The target is a DUF5811 family protein from Halobacteriales.

Target sequence: MHGNTPYTGPSEDADLSSEQLRTLQNDVASVTEQTRALLPDEFVVGSELTSRTDGTHGTVSVQPPVGRVISTGVPTDASDEEHSDLAHELAAGAALQVKRAISDVDPTAG

Starting nanobody (VHH), numbered sequentially along its chain: QVQLVESGGGLVQAGGSLRLSCAASGSISNIFFMGWYRQAPGKQRELVAAILADILNLYADSVKGRFTLSRDNAKNTVYLQMNSLKPEDTAVYYCNVKSRRSYWGQGTQVTVSS

Predicted starting complex, target first:
Amino acid sequence: MHGNTPYTGPSEDADLSSEQLRTLQNDVASVTEQTRALLPDEFVVGSELTSRTDGTHGTVSVQPPVGRVISTGVPTDASDEEHSDLAHELAAGAALQVKRAISDVDPTAG
Amino acid sequence: QVQLVESGGGLVQAGGSLRLSCAASGSISNIFFMGWYRQAPGKQRELVAAILADILNLYADSVKGRFTLSRDNAKNTVYLQMNSLKPEDTAVYYCNVKSRRSYWGQGTQVTVSS
């Protein structure tokens, strides 16, 4: 199962152990750095860990130079291959946001 | 091991044209970014033109309408057609390709005299 949404329902064991939290932090950092490596500097890549009732979640986000922020969740058991796939998908989505924003703004800039 | 080789730079008078090319010495799979940066003396390196994810062409504002990026997949080569050149375009131009790794060319000098 690749790319599952992080929400699968409530769980009483949603709190992470110290080792699980460190793994999530490392996974989020991996996706963040790979996304940043794909994009030119005008794209700003960031990440966040958020505690929720169903557990701790990692999110990686890209702010394109124009257009809306795009984000993805990092699943807890993501493999290295899944990290690469997530980074490529996120970077491609960011490029699409710029393409949409340019198309909306520039009919007259000729 | 892949190397990028730039060519096509040189000296040209203002208003002239040059075509830069960047050839890869091997295959690069899963290319996400293909583009050109430039660095003028005393300035920071800046993005000139790029193709992202095969869906988005980006150009620096200073080159829009004058420069065109293109790709020849049969020759594994990317080109930058530079028209209406200005002295402000004088710089070393670097080819950059990003996939699982980032690859850089050695740079090619473009000098535009007034």

Every structure and binding change described here is a computational prediction, not an experimental observation.

## Round 1: R100S

What happens when R100S swaps a long, charged side chain in the binder's CDR3 for a small polar one?

Result: A predicted gain, and the variant becomes the working design. Arg100 only grazes the target's Ser84, and Ser100 makes no steady contact with the target. Shedding a flexible, charged group that contributes little may help, but the contacts do not explain the gain.

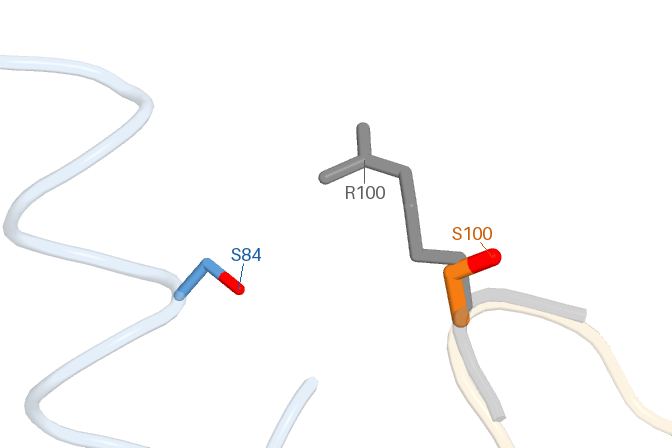
R100S near target Ser84, with the old side chain in gray, the new one in orange and the target in blue. Here and below, any dashes link polar atoms that lie close in one sampled model; the text goes by what most predictions agree on, which may be fewer bonds.

## Round 2: L52I

L52I moves the branch of a CDR2 side chain closer to the backbone. How does it rank?

Result: Far better, so L52I joins R100S in the working design. Just before the edit, Leu52 rests against the target's Phe43 and Ala95. Ile52 keeps both and also meets Pro40, as leucine did in the starting design, while binder Phe32 loses target Leu39. Isoleucine's shape probably fits better where the target's loop meets its helix.

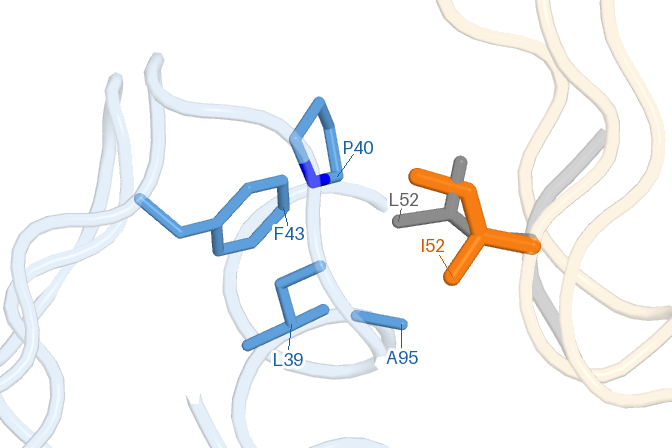
L52I with target Leu39, Pro40, Phe43 and Ala95.

## Round 3: L56I

How does the same exchange fare further along CDR2, as L56I?

Result: A large predicted loss, and Leu56 stays. Leucine lies against the target's Ala95, Val98 and Lys99, whereas isoleucine misses Ala95. Binder Ile55 trades its backbone hydrogen bond to Lys99 for a packing contact, and binder Ala53 leaves target Ala92. Branching near the backbone seems to disturb how this stretch sits on the helix.

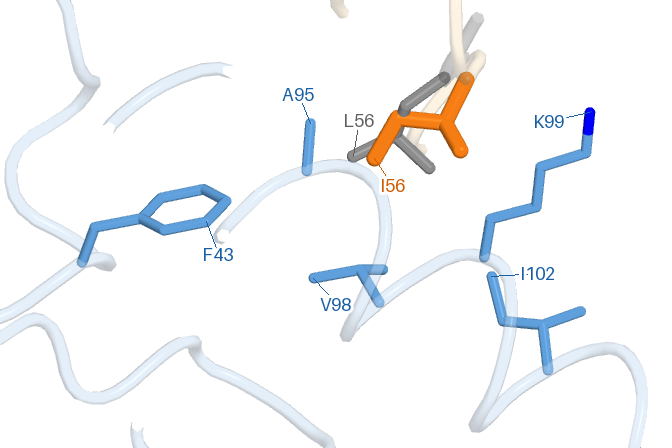
L56I among target Phe43, Ala95, Val98, Lys99 and Ile102.

## Round 4: L56F

What if L56F puts an aromatic ring at this CDR2 position?

Result: The variant ranks far worse and is dropped. Phe56 keeps target Val98 but exchanges Ala95 and Lys99 for Pro65 and Ile102, and the binder shifts. Its Phe32 loses target Leu38 and gains Ala95, its Ala53 moves from Ala92 to Ala95 and Lys99, and its Leu47 leaves Glu42. The ring appears too bulky for the original fit.

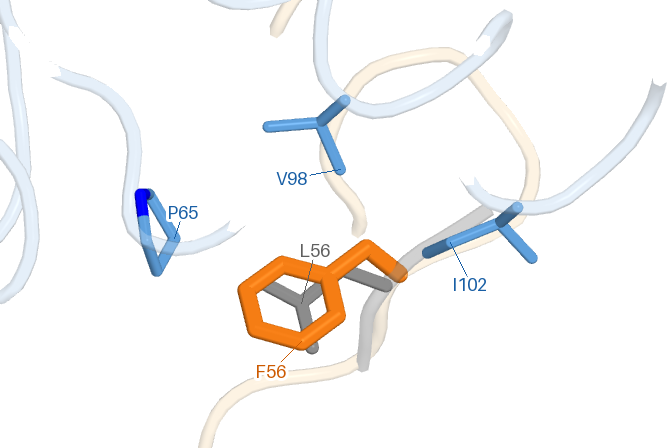
L56F with target Pro65, Val98 and Ile102, the old binder overlaid on the new pose.

## Round 5: I52V

What follows when I52V shortens a CDR2 side chain by one carbon?

Result: The predicted loss is large, so Ile52 is retained. Valine still meets the target's Ala95 but no longer reaches Pro40 or Phe43. Since leucine also ranks below isoleucine, this position likely needs both the early branch and enough length to span loop and helix.

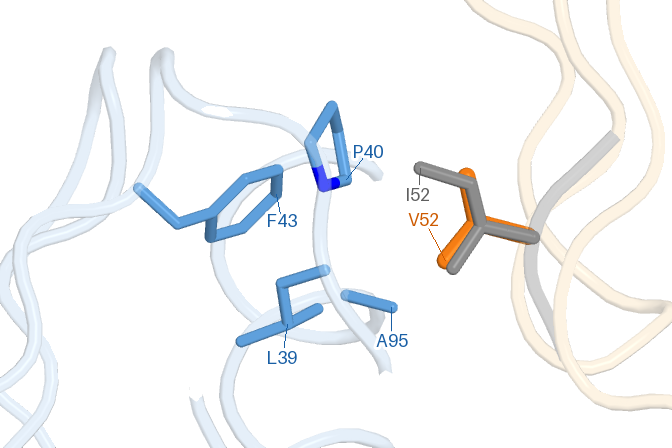
I52V beside target Leu39, Pro40, Phe43 and Ala95.

## Round 6: F32Y

F32Y adds a hydroxyl to a ring in CDR1. What is the effect?

Result: It ranks far worse and is not kept. Phe32 nestles against the target's Leu38, Ala91 and Ala92, but with tyrosine the binder cannot be placed reliably. These nonpolar side chains offer a hydroxyl no hydrogen-bond partner, so burying it may be costly.

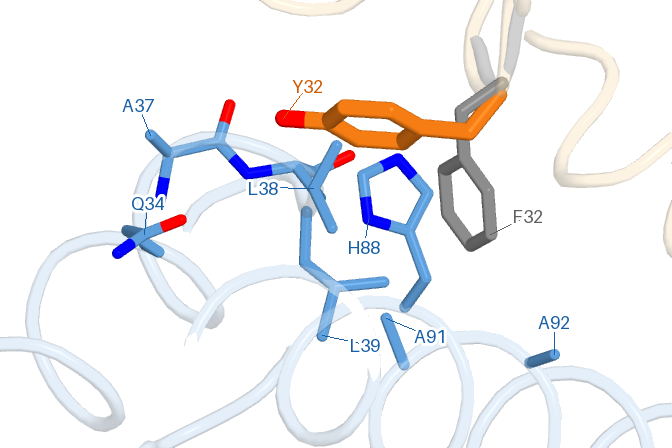
F32Y overlaid on the earlier pose, with target residues including Leu38, His88, Ala91 and Ala92.

## Round 7: I55E

How does the design respond when I55E brings a negative charge into CDR2?

Result: With a large predicted loss, leaving the working design unchanged. Ile55 covers the target's Ala95 and Leu96, and its backbone hydrogen-bonds to Lys99. Glu55 merely brushes Lys99, with no salt bridge despite the opposite charges, and binder Ala53 loses target Ala92. A carboxylate is probably a poor match for this nonpolar patch.

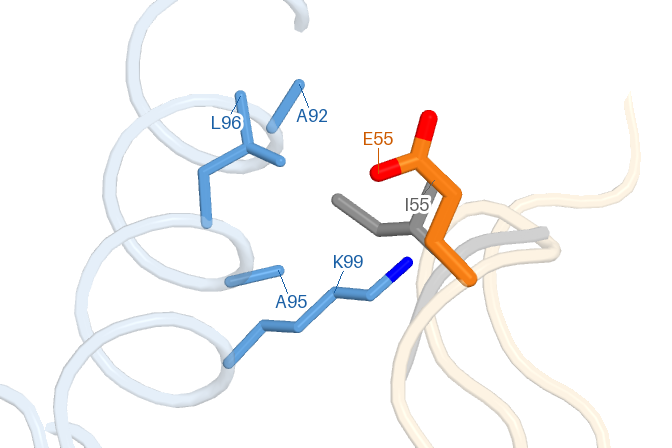
I55E with target Ala92, Ala95, Leu96 and Lys99.

## Round 8: F33V

Where does the design rank once F33V replaces a CDR1 ring with a small branched side chain?

Result: Far worse, and Phe33 remains. Its ring sits against the target's Pro40, a commonly favorable pairing of aromatic and proline. The valine variant yields no trustworthy binding arrangement, so the likely cause, loss of that broad contact surface, is an inference.

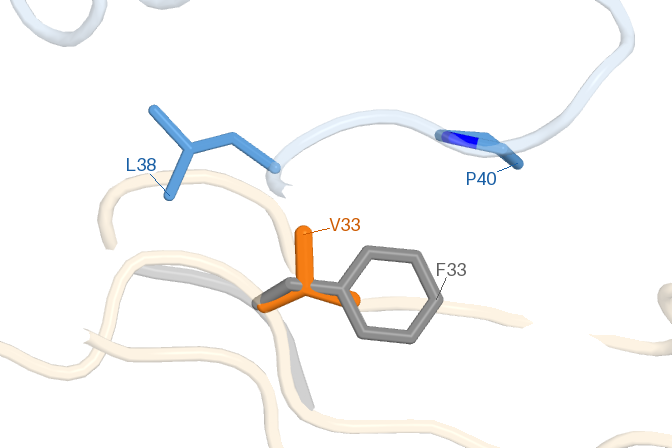
F33V superimposed on the earlier pose, beside target Leu38 and Pro40.

## Round 9: K98V

K98V turns a charged residue in the binder's CDR3 into a hydrophobic one. Does it help or hurt?

Result: The edit brings a large predicted loss and is discarded. Binder Lys98 leans on target Leu38, while the variant's placement is uncertain. Lysine has a long hydrocarbon stem beneath its charge, which may provide a reach that valine lacks.

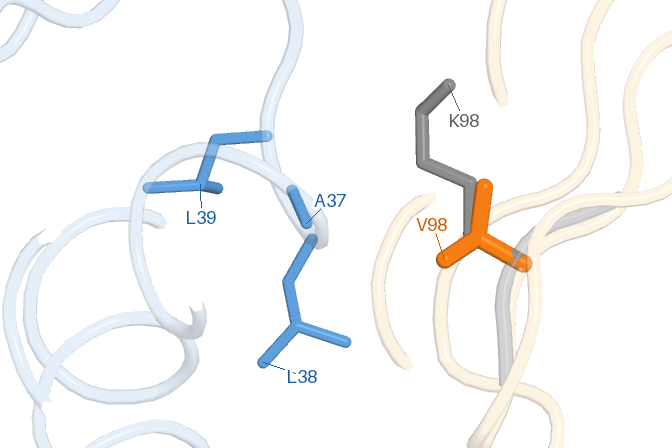
K98V laid over the earlier pose, with target Ala37, Leu38 and Leu39.

## Round 10: L58V

What does trimming another CDR2 side chain with L58V do?

Result: The variant ranks far worse, so Leu58 stays. Leucine only skims the target's Phe43 and Val98, and valine has no lasting contact, although binder Phe32 picks up target Leu39 and His88. Leu58 may shelter the edge of the interface, but such light contacts do not account for the size of the loss.

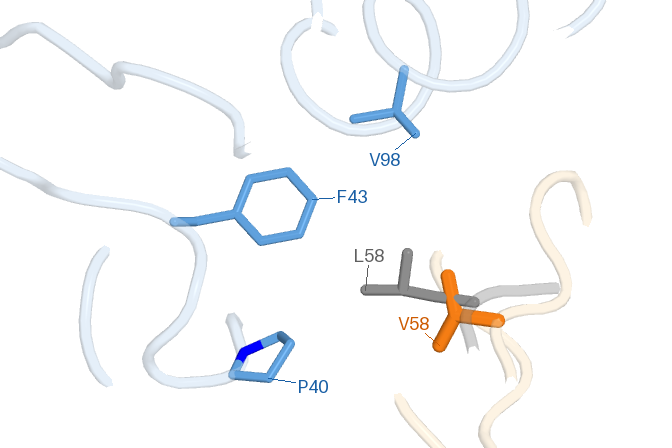
L58V near target Pro40, Phe43 and Val98.

## Round 11: L56N

How does L56N, a polar amide of roughly leucine's size, do in CDR2?

Result: A large loss is predicted, and the edit is set aside. Leu56 contacts the target's Ala95, Val98 and Lys99, whereas the asparagine variant has no dependable pose. Similar size is apparently not enough when the opposing surface is mostly hydrocarbon.

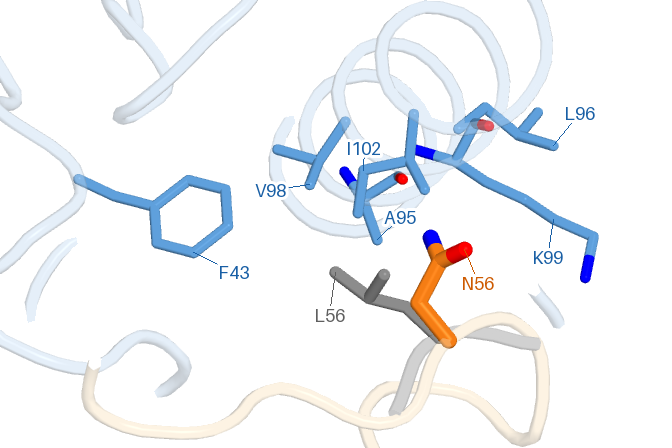
L56N overlaid on the earlier pose, with target residues including Ala95, Val98 and Lys99.

## Round 12: L56A

What happens if L56A reduces the same side chain to a methyl group?

Result: It ranks far worse, and the working design keeps leucine. No reliable complex emerges. Alanine is nonpolar but probably too short to fill leucine's place against target Ala95, Val98 and Lys99. Together with isoleucine, phenylalanine and asparagine, it suggests that size, shape and hydrophobicity all matter here.

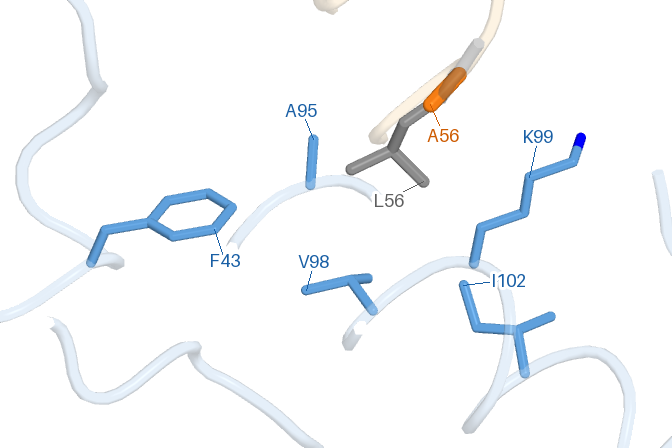
L56A on the earlier pose, among target Phe43, Ala95, Val98, Lys99 and Ile102.

## Round 13: A53P

A53P constrains the CDR2 backbone with a proline. How does the design fare?

Result: It suffers a large predicted loss, so Ala53 is kept. Alanine tucks against the target's Ala92, but the proline variant cannot be positioned with confidence. Proline adds bulk and removes a backbone NH, either of which could upset the loop's fit.

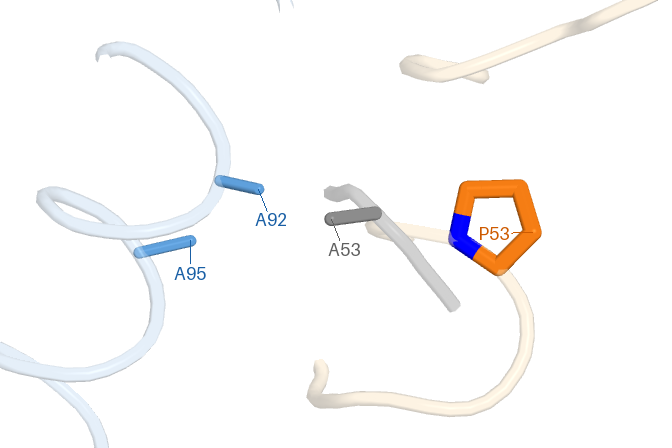
A53P superimposed on the earlier pose, beside target Ala92 and Ala95.

## Round 14: F32G

What comes of removing a CDR1 side chain altogether with F32G?

Result: The variant ranks far worse and is not carried forward. Where Phe32 engages target Leu38, Ala91 and Ala92, glycine hardly reaches Ala37 and Leu38, and the binder resettles. Its Phe33 gains target Leu38 and Leu39, and its Tyr37 hydrogen-bonds to Glu42. However, its Leu47, Ile52 and Ile55 lose Glu42, Phe43 and Ala95, respectively. The plain phenyl ring seems to anchor the wider interface.

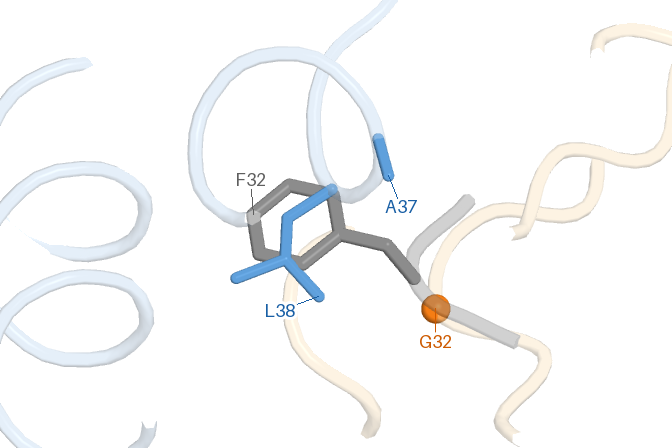
F32G with target Ala37 and Leu38, the old binder overlaid on the new pose.

## Round 15: A53I

How does A53I, a larger hydrophobic side chain in CDR2, compare with the working design?

Result: It gives a large predicted loss, and alanine stays. Ile53 meets the target's Ala95 instead of Ala92, the binder moves, and its Ile55 comes away from Ala95 and Leu96. As with proline, there may be too little room for more than a small side chain.

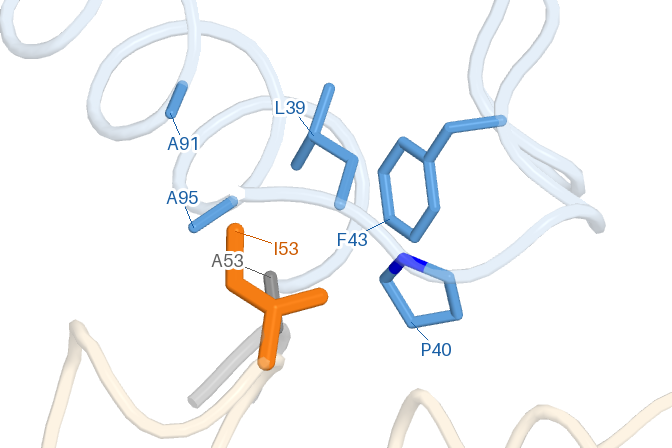
A53I with target Leu39, Pro40, Phe43, Ala91 and Ala95, the old binder laid over the new pose.

## Round 16: I55Q

What does I55Q do by placing a neutral polar side chain in CDR2?

Result: It ranks worse, so Ile55 remains. Gln55 makes only glancing contact with the target's Ala92, Ala95, Leu96 and Lys99, in place of isoleucine's packing and backbone hydrogen bond. The loss is smaller than with glutamate, suggesting that polarity is unfavorable here and a negative charge more so.

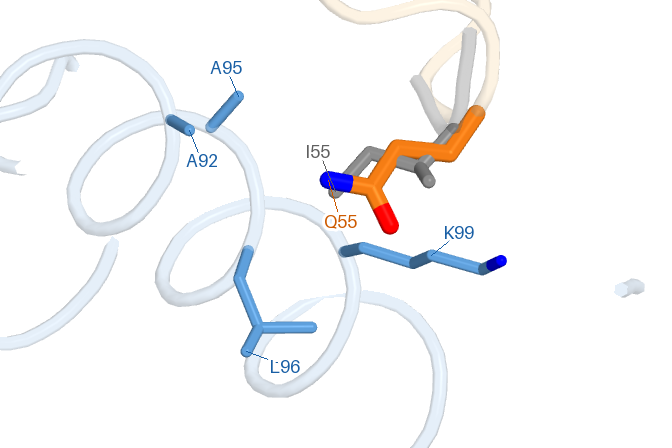
I55Q beside target Ala92, Ala95, Leu96 and Lys99.

## Round 17: F33Y

F33Y keeps the ring at this CDR1 position and adds a hydroxyl. Where does it rank?

Result: Far worse, and the edit is dropped. Phe33 rests on the target's Pro40, while the tyrosine variant has no convincing placement. Tyrosine can usually pack against proline too, so that contact does not explain the loss. The hydroxyl may lack space or a polar partner.

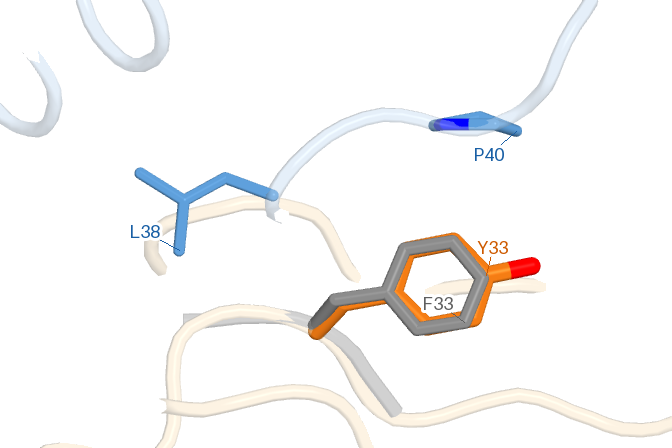
F33Y overlaid on the earlier pose, with target Leu38 and Pro40.

## What this target wants

The best design overall is L52I+R100S, a large predicted gain over the start.

Final sequence: QVQLVESGGGLVQAGGSLRLSCAASGSISNIFFMGWYRQAPGKQRELVAAIIADILNLYADSVKGRFTLSRDNAKNTVYLQMNSLKPEDTAVYYCNVKSSRSYWGQGTQVTVSS

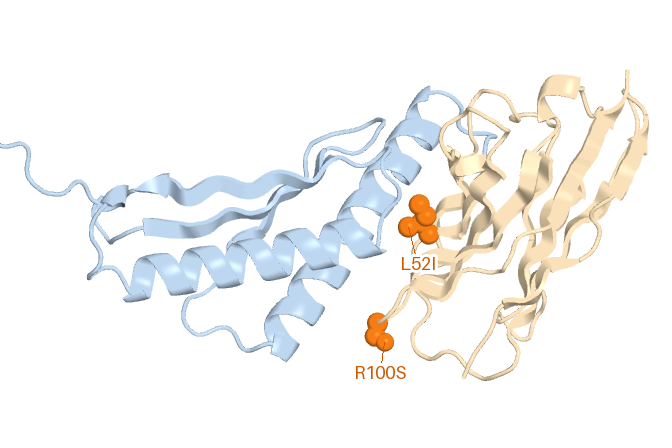
The whole final complex, with the target in pale blue, the binder in pale orange and the side chains changed by L52I+R100S as orange spheres.

The predictions favor closely fitted nonpolar side chains against the target's Leu38, its loop residues Pro40 and Phe43, and its helical face from Ala91 to Lys99.

In the binder's CDR2, they favor Ile52 to bridge loop and helix, a small Ala53 against target Ala92, and a hydrophobic Ile55 over Ala95 and Leu96, with its backbone bonded to Lys99. At position 56, leucine suits target Ala95, Val98 and Lys99 better than any alternative tried, and at the edge Leu58 is preferred to valine.

In CDR1, they favor phenylalanine at both 32 and 33, the first against target Leu38, Ala91 and Ala92 and the second against Pro40. In CDR3, the long Lys98 is preferred beside target Leu38, while serine outranks arginine at the peripheral position 100. Framework Leu47 contacts target Pro40 and Glu42, but its preferences are untested.

The predictions argue against polar side chains at binder positions 55 and 56, hydroxyls on the CDR1 rings, extra bulk at 53 or 56, and shortening the side chains that carry the interface. Even a conservative swap depends on its site: leucine to isoleucine is a large predicted gain at 52 and a large predicted loss at 56.